Side-chain changes in a minibinder against an MxaD family protein

The binder covered a largely hydrophobic surface of the target, an MxaD family protein. This surface comprised a loop rich in proline and tryptophan, the helix that follows it, and neighbouring loops, with charged residues around the rim. The binder was a 72-residue minibinder that met it with two helices. All structures and binding outcomes described here came from computation, not from experiment.

Target sequence: MISISVKQNIAAKPSQVRDILLEHEHLCRFFNARFLLIKAQNEGQISGGTGSIRQISMLGGKFQERIISADDKQISYQIIGDKPVAQHRGDIYFHSNNNSPEPSTAPITEITYNISCKGPWWVPEFILGYLIKKDITQALKKLASHFKSAAL

Starting binder sequence: PSKEDAEFAEIAFVRSVDAAAELAEDIRRAEEEGTGDTPEQIRRKKIFLPQLRAFARMAILMARFYYLAHHN

Co-folded model of the target and the binder:
């Protein structure tokens, strides 16, 4: 069982960061995979939010993830089934860092991106954890760069 | 090895080859350009890199072994 956590500051409001991460079919801008929305959110939920199902396609396979919940503070999701990993859960938290004394300061969100899962028995946990953490770190750096470009 | 293991092994191979290449570049930059890494952090990266490369070799061998066995 592995558990990893990545933090990243993003030059945007929490709702802006949440909304872009729920644009499922555009996530290839940040993650090295294709995303296809198979099922839209449940009735009454925000776009791309709770109840959405997305298919992730990458070299070597496809799998599906369900958005468990999405609100102003977090997105939670999980792989449907046990492929490519078992007991998978992703939790993304958004924290406002607007304790600046200056009213003109641009908003900053701190993302905390947590992933836990169980890999195949033959895969060392420290390798799996490193690979997943690297992927998330790179995705969050691309996300941060996206908002810096937009802030110009 | 199962079909599922072979499928995971293909993903794991590609990801670990890419990660190893990036880790090697990180080590080079830390030593040649200065990245704020401490000597201890650089040493841990140098110890981990061959482990990651060894894992990549195991992953591709596992995937190849499945395909040979499955096509017979």
């Amino acid at each position: 069982m592995i558990s990893i956590s990545v933090k990243q500051n993003i030059a945007a409001k929490p709702s802006q960061v949440r909304d872009i991460l729920l644009e499922h079919e555009h996530l290839c801008r940040f993650f090295n995979a294709r995303f296809l929305l198979i099922k839209a959110q449940n009735e009454g939920q925000i776009s791309g939010g709770t109840g959405s199902i997305r298919q992730i396609s990458m070299l070597g396979g496809k799998f599906q993830e369900r958005i468990i919940s999405a609100d102003d503070k977090q997105i939670s999701y999980q792989i449907i089934g046990d492929k490519p990993v078992a007991q998978h859960r992703g939790d993304i938290y958004f924290h406002s860092n607007n304790n600046s004394p200056e009213p003109s300061t641009a908003p900053i969100t701190e993302i905390t991106y947590n992933i836990s899962c169980k890999g195949p028995w033959w895969v060392p946990e420290f390798i799996l954890g490193y690979l997943i953490k690297k992927d998330i770190t790179q995705a969050l750096k691309k996300l941060a760069s996206h908002f810096k470009s937009a802030a110009l | 090895p199962s079909k599922e293991d072979a499928e995971f092994a293909e993903i794991a191979f590609v990801r670990s080859v890419d990660a190893a290449a990036e880790l090697a570049e990180d080590i080079r930059r830390a030593e040649e350009e200065g990245t704020g890494d401490t000597p201890e952090q650089i040493r841990r990266k140098k110890i981990f890199l061959p482990q990651l490369r060894a894992f990549a070799r195991m992953a591709i061998l596992m995937a190849r072994f499945y395909y040979l066995a499955h096509h017979n």

In the starting model, binder helix 1 ran from target K83, past the loop containing L59, to target K134 and D135. Binder helix 2 lay against target F126, I127 and Y130, and both helices touched target W122. Each mutant was made from, and compared with, the working design, meaning the best design up to that point. All changes were in the binder.

The change F8→M, in helix 1, was predicted to destabilize the complex and was not kept. The phenylalanine had touched target P84, V85, P120, W122 and V123, whereas methionine reached only the prolines. Binder S16 also lost contact with target L131. A flexible chain probably filled this space between loops less well than a flat ring.

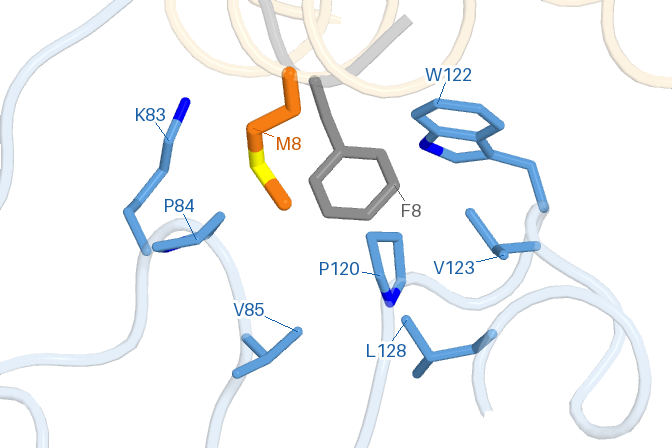
F8→M near target P84, V85, P120, W122 and V123, with the old side chain in gray, the new one in orange and target residues in blue. Dashes in these pictures mark polar contacts in a single prediction; some don't hold up in repeat predictions, and the text doesn't count them.

The change I11→N, in helix 1, gave a predicted gain and entered the working design. Isoleucine had rested against target M58 and G60, while asparagine touched L59. Elsewhere, binder D5 formed a salt bridge with target K83, and binder A59 met target W122. The gain may have owed more to these distant contacts than to asparagine itself.

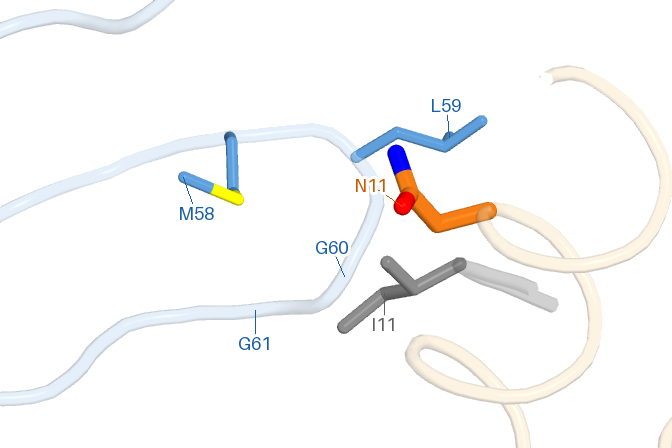
I11→N beside target M58, L59, G60 and G61.

Combining D5→A in helix 1 with F55→V in helix 2 produced a large predicted loss. Alanine could not maintain the salt bridge to target K83. Binder F55 had spanned target W122, V123, P124 and I127, of which the smaller valine retained only I127. Either loss could have been costly, and neither change was kept.

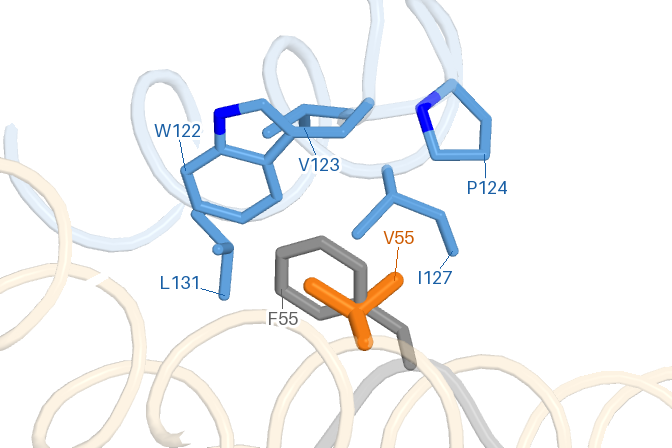
F55→V with target W122, V123, P124 and I127.

With V14→L in helix 1 and L52→K in helix 2, predicted affinity decreased sharply, and the pair was dropped. Binder V14 had touched target L59, and binder L52 had touched target I127. The mutant could not be placed reliably on the target, so its contacts were unknown. A charge beside the hydrophobic I127 was a plausible cause, although a contribution from V14→L could not be excluded.

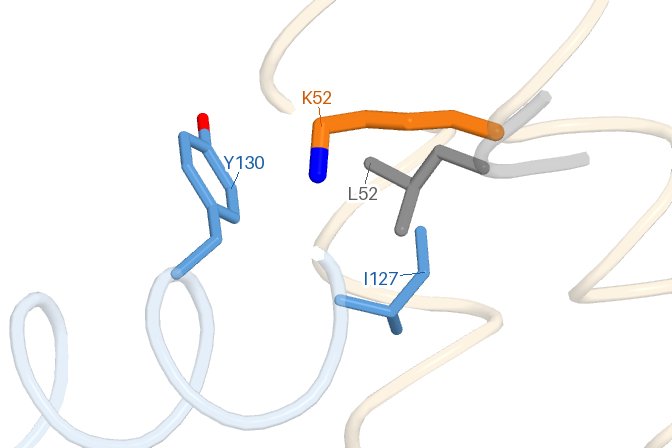
L52→K near target I127 and Y130, with the mutant laid onto the earlier design's pose.

For F48→W, in helix 2, the predicted effect was negative, and phenylalanine stayed. It had contacted target F126, I127 and Y130, whereas tryptophan kept the aromatic partners and lost I127. Binder L52 also shifted from target I127 to Y130. The larger ring may have held this part of the helix away from I127.

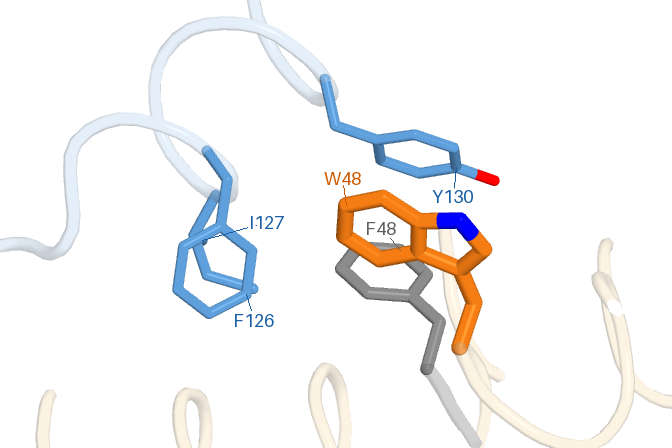
F48→W against target F126, I127 and Y130.

Together, A12→L and E22→D in helix 1 were predicted to stabilize the complex, and both were carried forward. Alanine had only grazed target W122, but leucine lay against W122 and V123, which binder F8 in turn ceased to touch. Aspartate preserved the salt bridge to target K134 and also nestled against that lysine. Better hydrophobic filling and a snugger charge pair were both reasonable explanations, but their contributions were not separated.

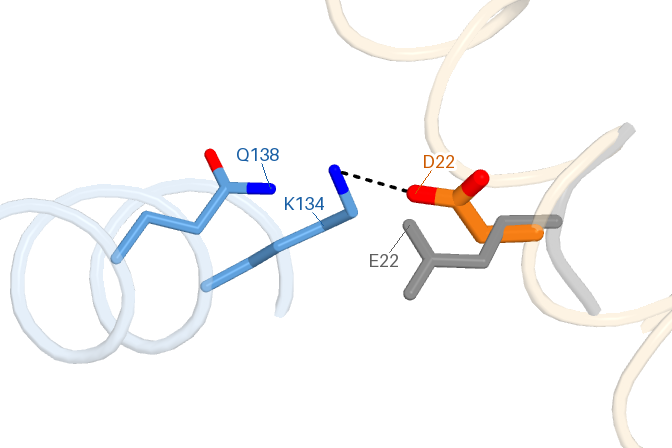
E22→D near target K134 and Q138.

The mutant with R15→M in helix 1 and K46→L in helix 2 left predicted affinity about the same and was not adopted. Methionine exchanged the salt bridge to target D135 for hydrophobic contact with target L131, while position 46 had no stable partner in either form. Binder S16 lost target L131, and binder F48 and L52 lost target I127. The contacts did not make clear why these losses were tolerated.

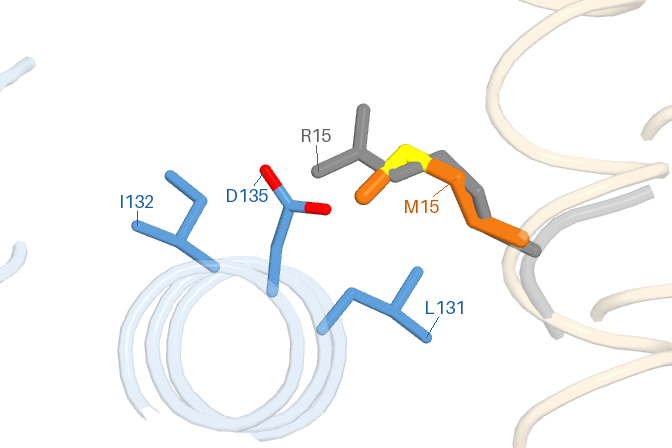
R15→M with target L131, I132 and D135.

The predicted effect of E10→L, in helix 1, was neutral, so glutamate remained. It had only brushed target L59, and leucine made no lasting contact. A hydrophobic side chain presumably offered little where it could not be buried against the target.

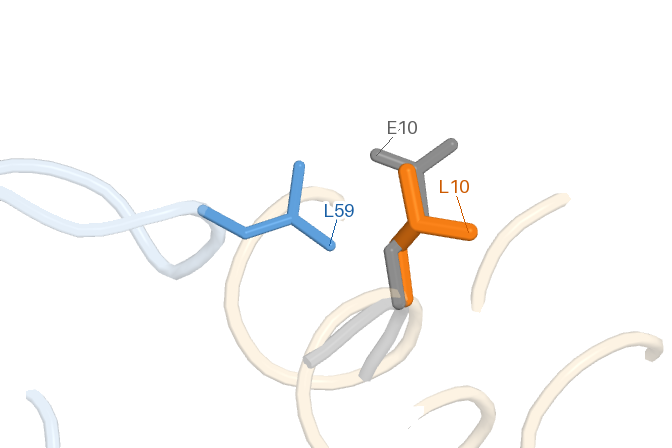
E10→L near target L59.

In helix 2, I60→Y brought no appreciable predicted gain or loss and was set aside. Neither side chain engaged the target steadily, consistent with a position outside the interface.

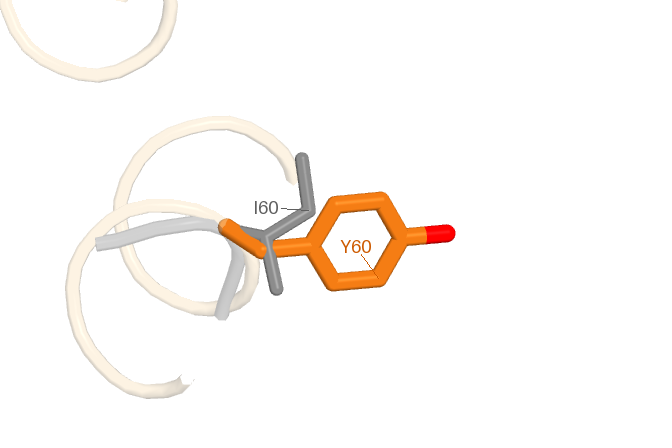
I60→Y, with no target residue close enough to be drawn.

Pairing E7→D with L12→F, both in helix 1, was predicted to destabilize the complex greatly, and neither was retained. The shorter aspartate kept target G60 but lost G61. Phenylalanine reached beyond target W122 and V123 to I127, L128 and L131. However, binder F55 lost target W122, binder S16 lost target L131, and binder F8 traded target V85 for W122. The ring may have won its contacts by crowding its neighbours, though its effect was not isolated.

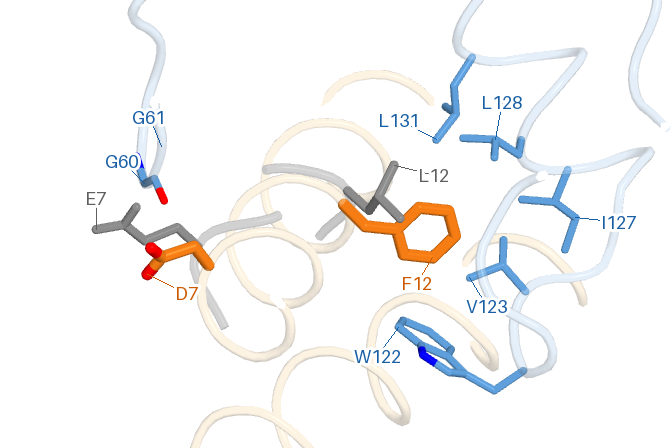
L12→F and E7→D with target G60, G61, W122, V123, I127, L128 and L131.

The single change L52→S, in helix 2, caused a large predicted loss and was discarded. Leucine had lain against target I127, and with serine no dependable bound arrangement emerged. Together with the earlier lysine-containing mutant, this suggested that position 52 needed a hydrophobic side chain, however modest its contact appeared.

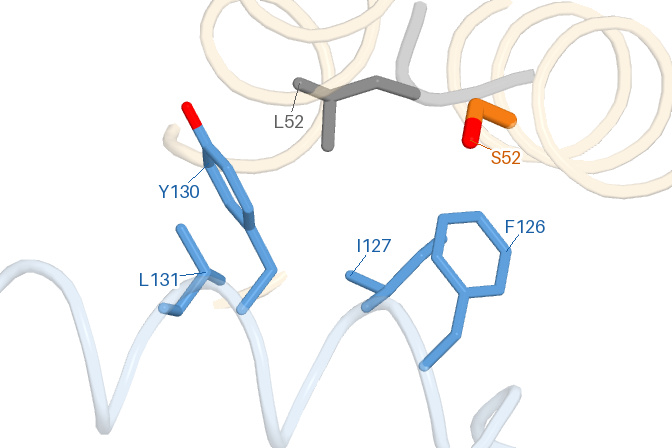
L52→S near target F126, I127, Y130 and L131.

Predicted affinity was essentially unchanged by F8→H in helix 1, and phenylalanine was kept. Histidine touched target K83 and P84 in place of P84, V85 and P120. Binder N11 gained a hydrogen bond to the backbone of target L59, while binder L12 lost target V123. A flat ring may have suited this site better than methionine had, although methionine was tested before L12 was present.

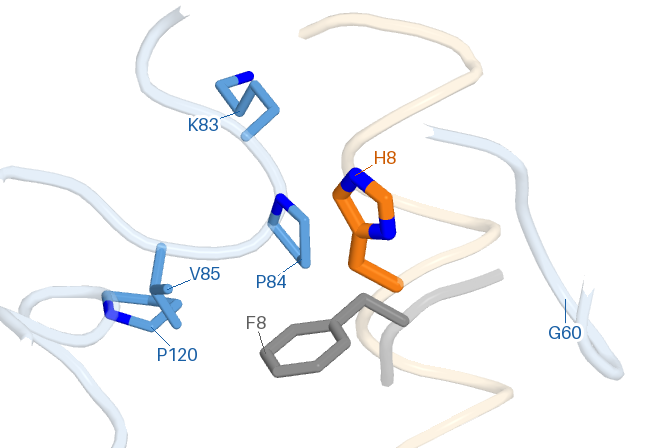
F8→H among target K83, P84, V85 and P120.

The change R44→G, in helix 2, had a neutral predicted effect and was not carried forward. Neither residue had a steady partner on the target. Binder N11 gained contact with target L59 and a hydrogen bond to its backbone, without evident net benefit.

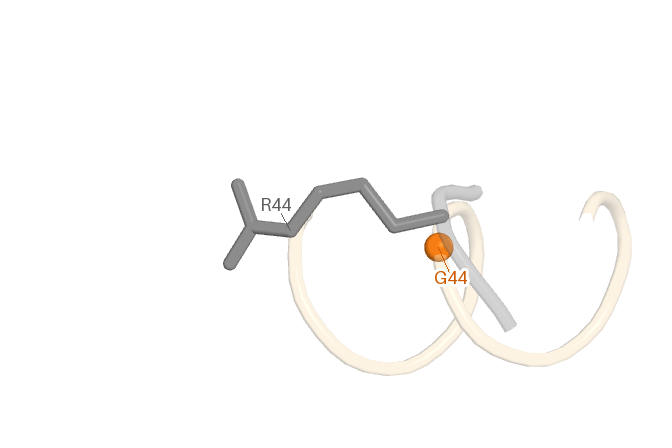
R44→G, with no target residue near enough to be shown.

With A9→M in helix 1, predicted affinity decreased, so alanine stayed. Both residues touched target W122, and binder F8 regained it in the mutant. However, binder M58 and A59 lost W122, and binder S16 lost target L131. The longer side chain probably disturbed the fit of the tryptophan against helix 2.

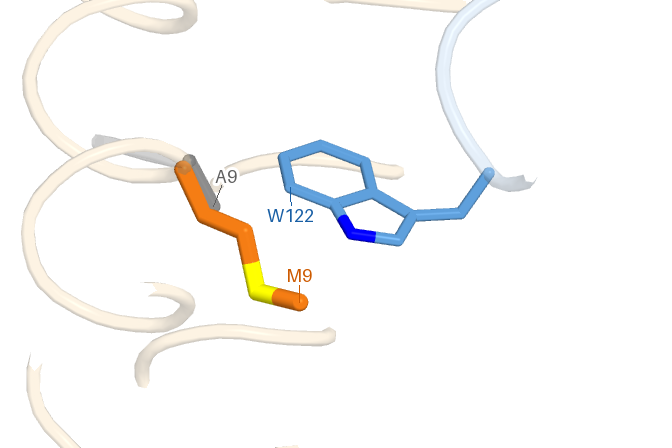
A9→M beside target W122.

The combination of D22→E in helix 1 and Y66→E in helix 2 had a negative predicted effect and was rejected. Glutamate at position 22 kept the salt bridge to target K134 but not the additional close contact. At position 66, tyrosine had leaned on target W122, whereas glutamate found no stable partner. Either change, or both, could have been responsible.

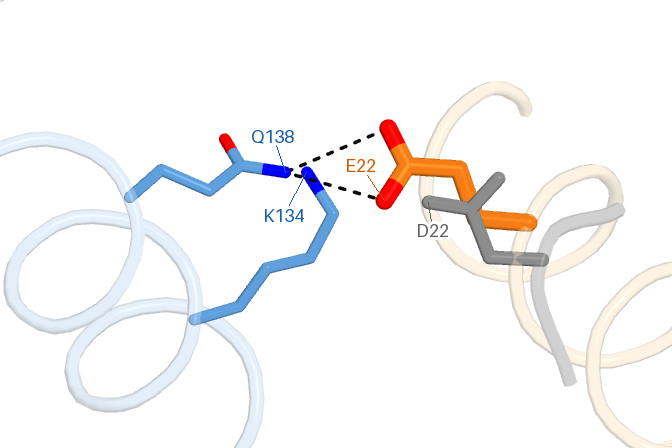
D22→E near target K134 and Q138.

The change N11→I, which restored the starting residue in helix 1, increased predicted affinity and joined the working design. By this stage asparagine only skimmed target M58 and L59, while isoleucine settled against both. Binder R15 gained contact with target N32, including a hydrogen bond to its backbone, and binder E7 lost target G60. Because the opposite change had been favored earlier, the preference at position 11 appeared to depend on its surroundings, which now included binder L12 and D22.

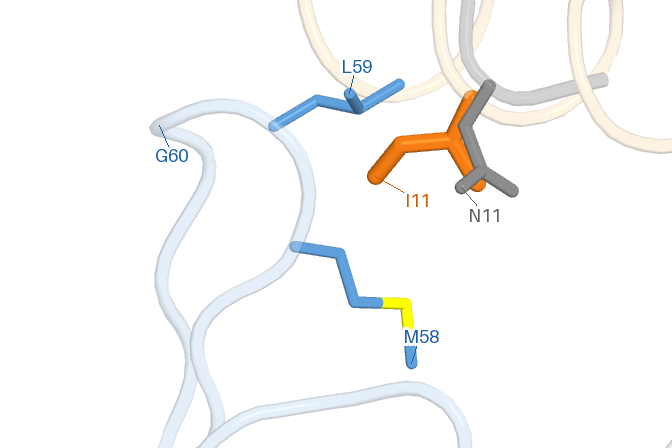
N11→I beside target M58, L59 and G60.

In helix 2, A59→L led to a predicted loss and was not kept. Leucine touched target W122 as alanine had. Binder D5 and F8 gained contact with W122, and binder E7 with target G60, but binder I11, S16 and L52 lost target L59, L131 and I127, respectively. As at position 9, extra bulk beside the tryptophan may have shifted the binder away from other partners.

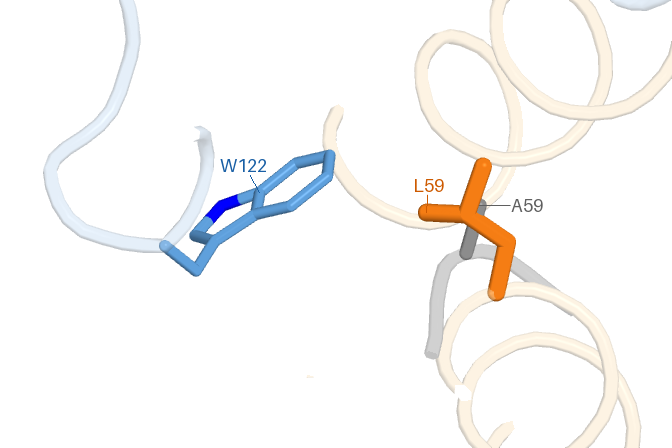
A59→L beside target W122.

For S16→Y with L23→W, both in helix 1, the predicted effect was strongly negative, and the working design stood. Serine had sat against target L131, and leucine had scarcely reached target Y130. The mutant yielded no trustworthy model of the complex. Tyrosine may have been too large for the space serine occupied, but the tryptophan could also have contributed.

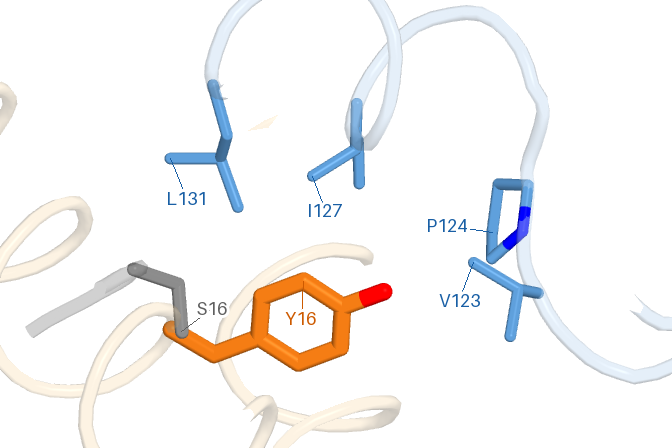
S16→Y near target V123, P124, I127 and L131.

The change M62→G, in helix 2, was predicted to destabilize the complex and was not adopted. Methionine's contact with target W122 disappeared, and binder F55 and M58 lost W122 as well, although binder F8 gained it. Binder R15 replaced S16 against target L131. Glycine probably opened the hydrophobic wall around the tryptophan and may also have loosened the helix.

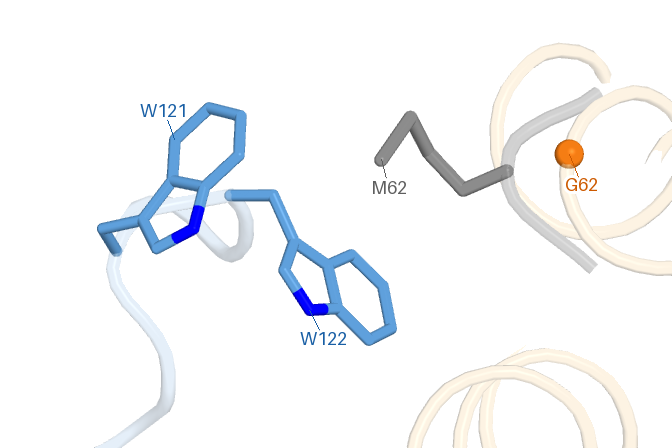
M62→G near target W121 and W122.

The best design overall was the working design obtained with N11→I. It differed from the start only by A12→L and E22→D, and it showed a large predicted gain over the start, with a confidently modelled interface.

Final binder sequence: PSKEDAEFAEILFVRSVDAAADLAEDIRRAEEEGTGDTPEQIRRKKIFLPQLRAFARMAILMARFYYLAHHN

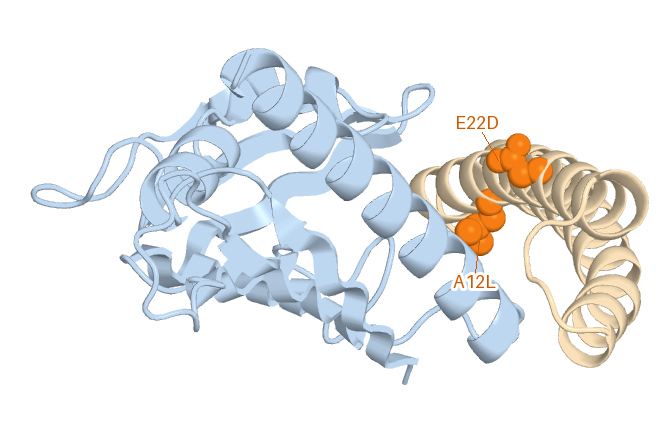
The final complex, with the target in pale blue, the binder in pale orange and the side chains that differ from the start as orange spheres.

Taken together, the predictions favored a binder that enclosed target W122 in closely fitted hydrophobic side chains: L12, F55, M58, M62 and Y66, with small alanines at positions 9 and 59. Along the target helix, they favored phenylalanine at binder position 48 and leucine at 52, which joined F55 around target I127. A flat ring at binder position 8 suited the site near target P84, and isoleucine at 11 suited target M58 and L59 once binder L12 and D22 were present. At the rim, binder D5, R15 and D22 paired with target K83, D135 and K134, respectively, although a mutant lacking the R15 bridge fared about as well.

The predictions disfavored a polar residue at binder position 52, removal of the side chain at 62, and added bulk at 9, 48 or 59. Large aromatic residues at 12 or 16, a smaller residue at 55 and an acid at 66 also appeared best avoided, on the weaker evidence of paired changes. The changes tried at 10, 44, 46 and 60, which had little or no contact with the target, offered no predicted advantage.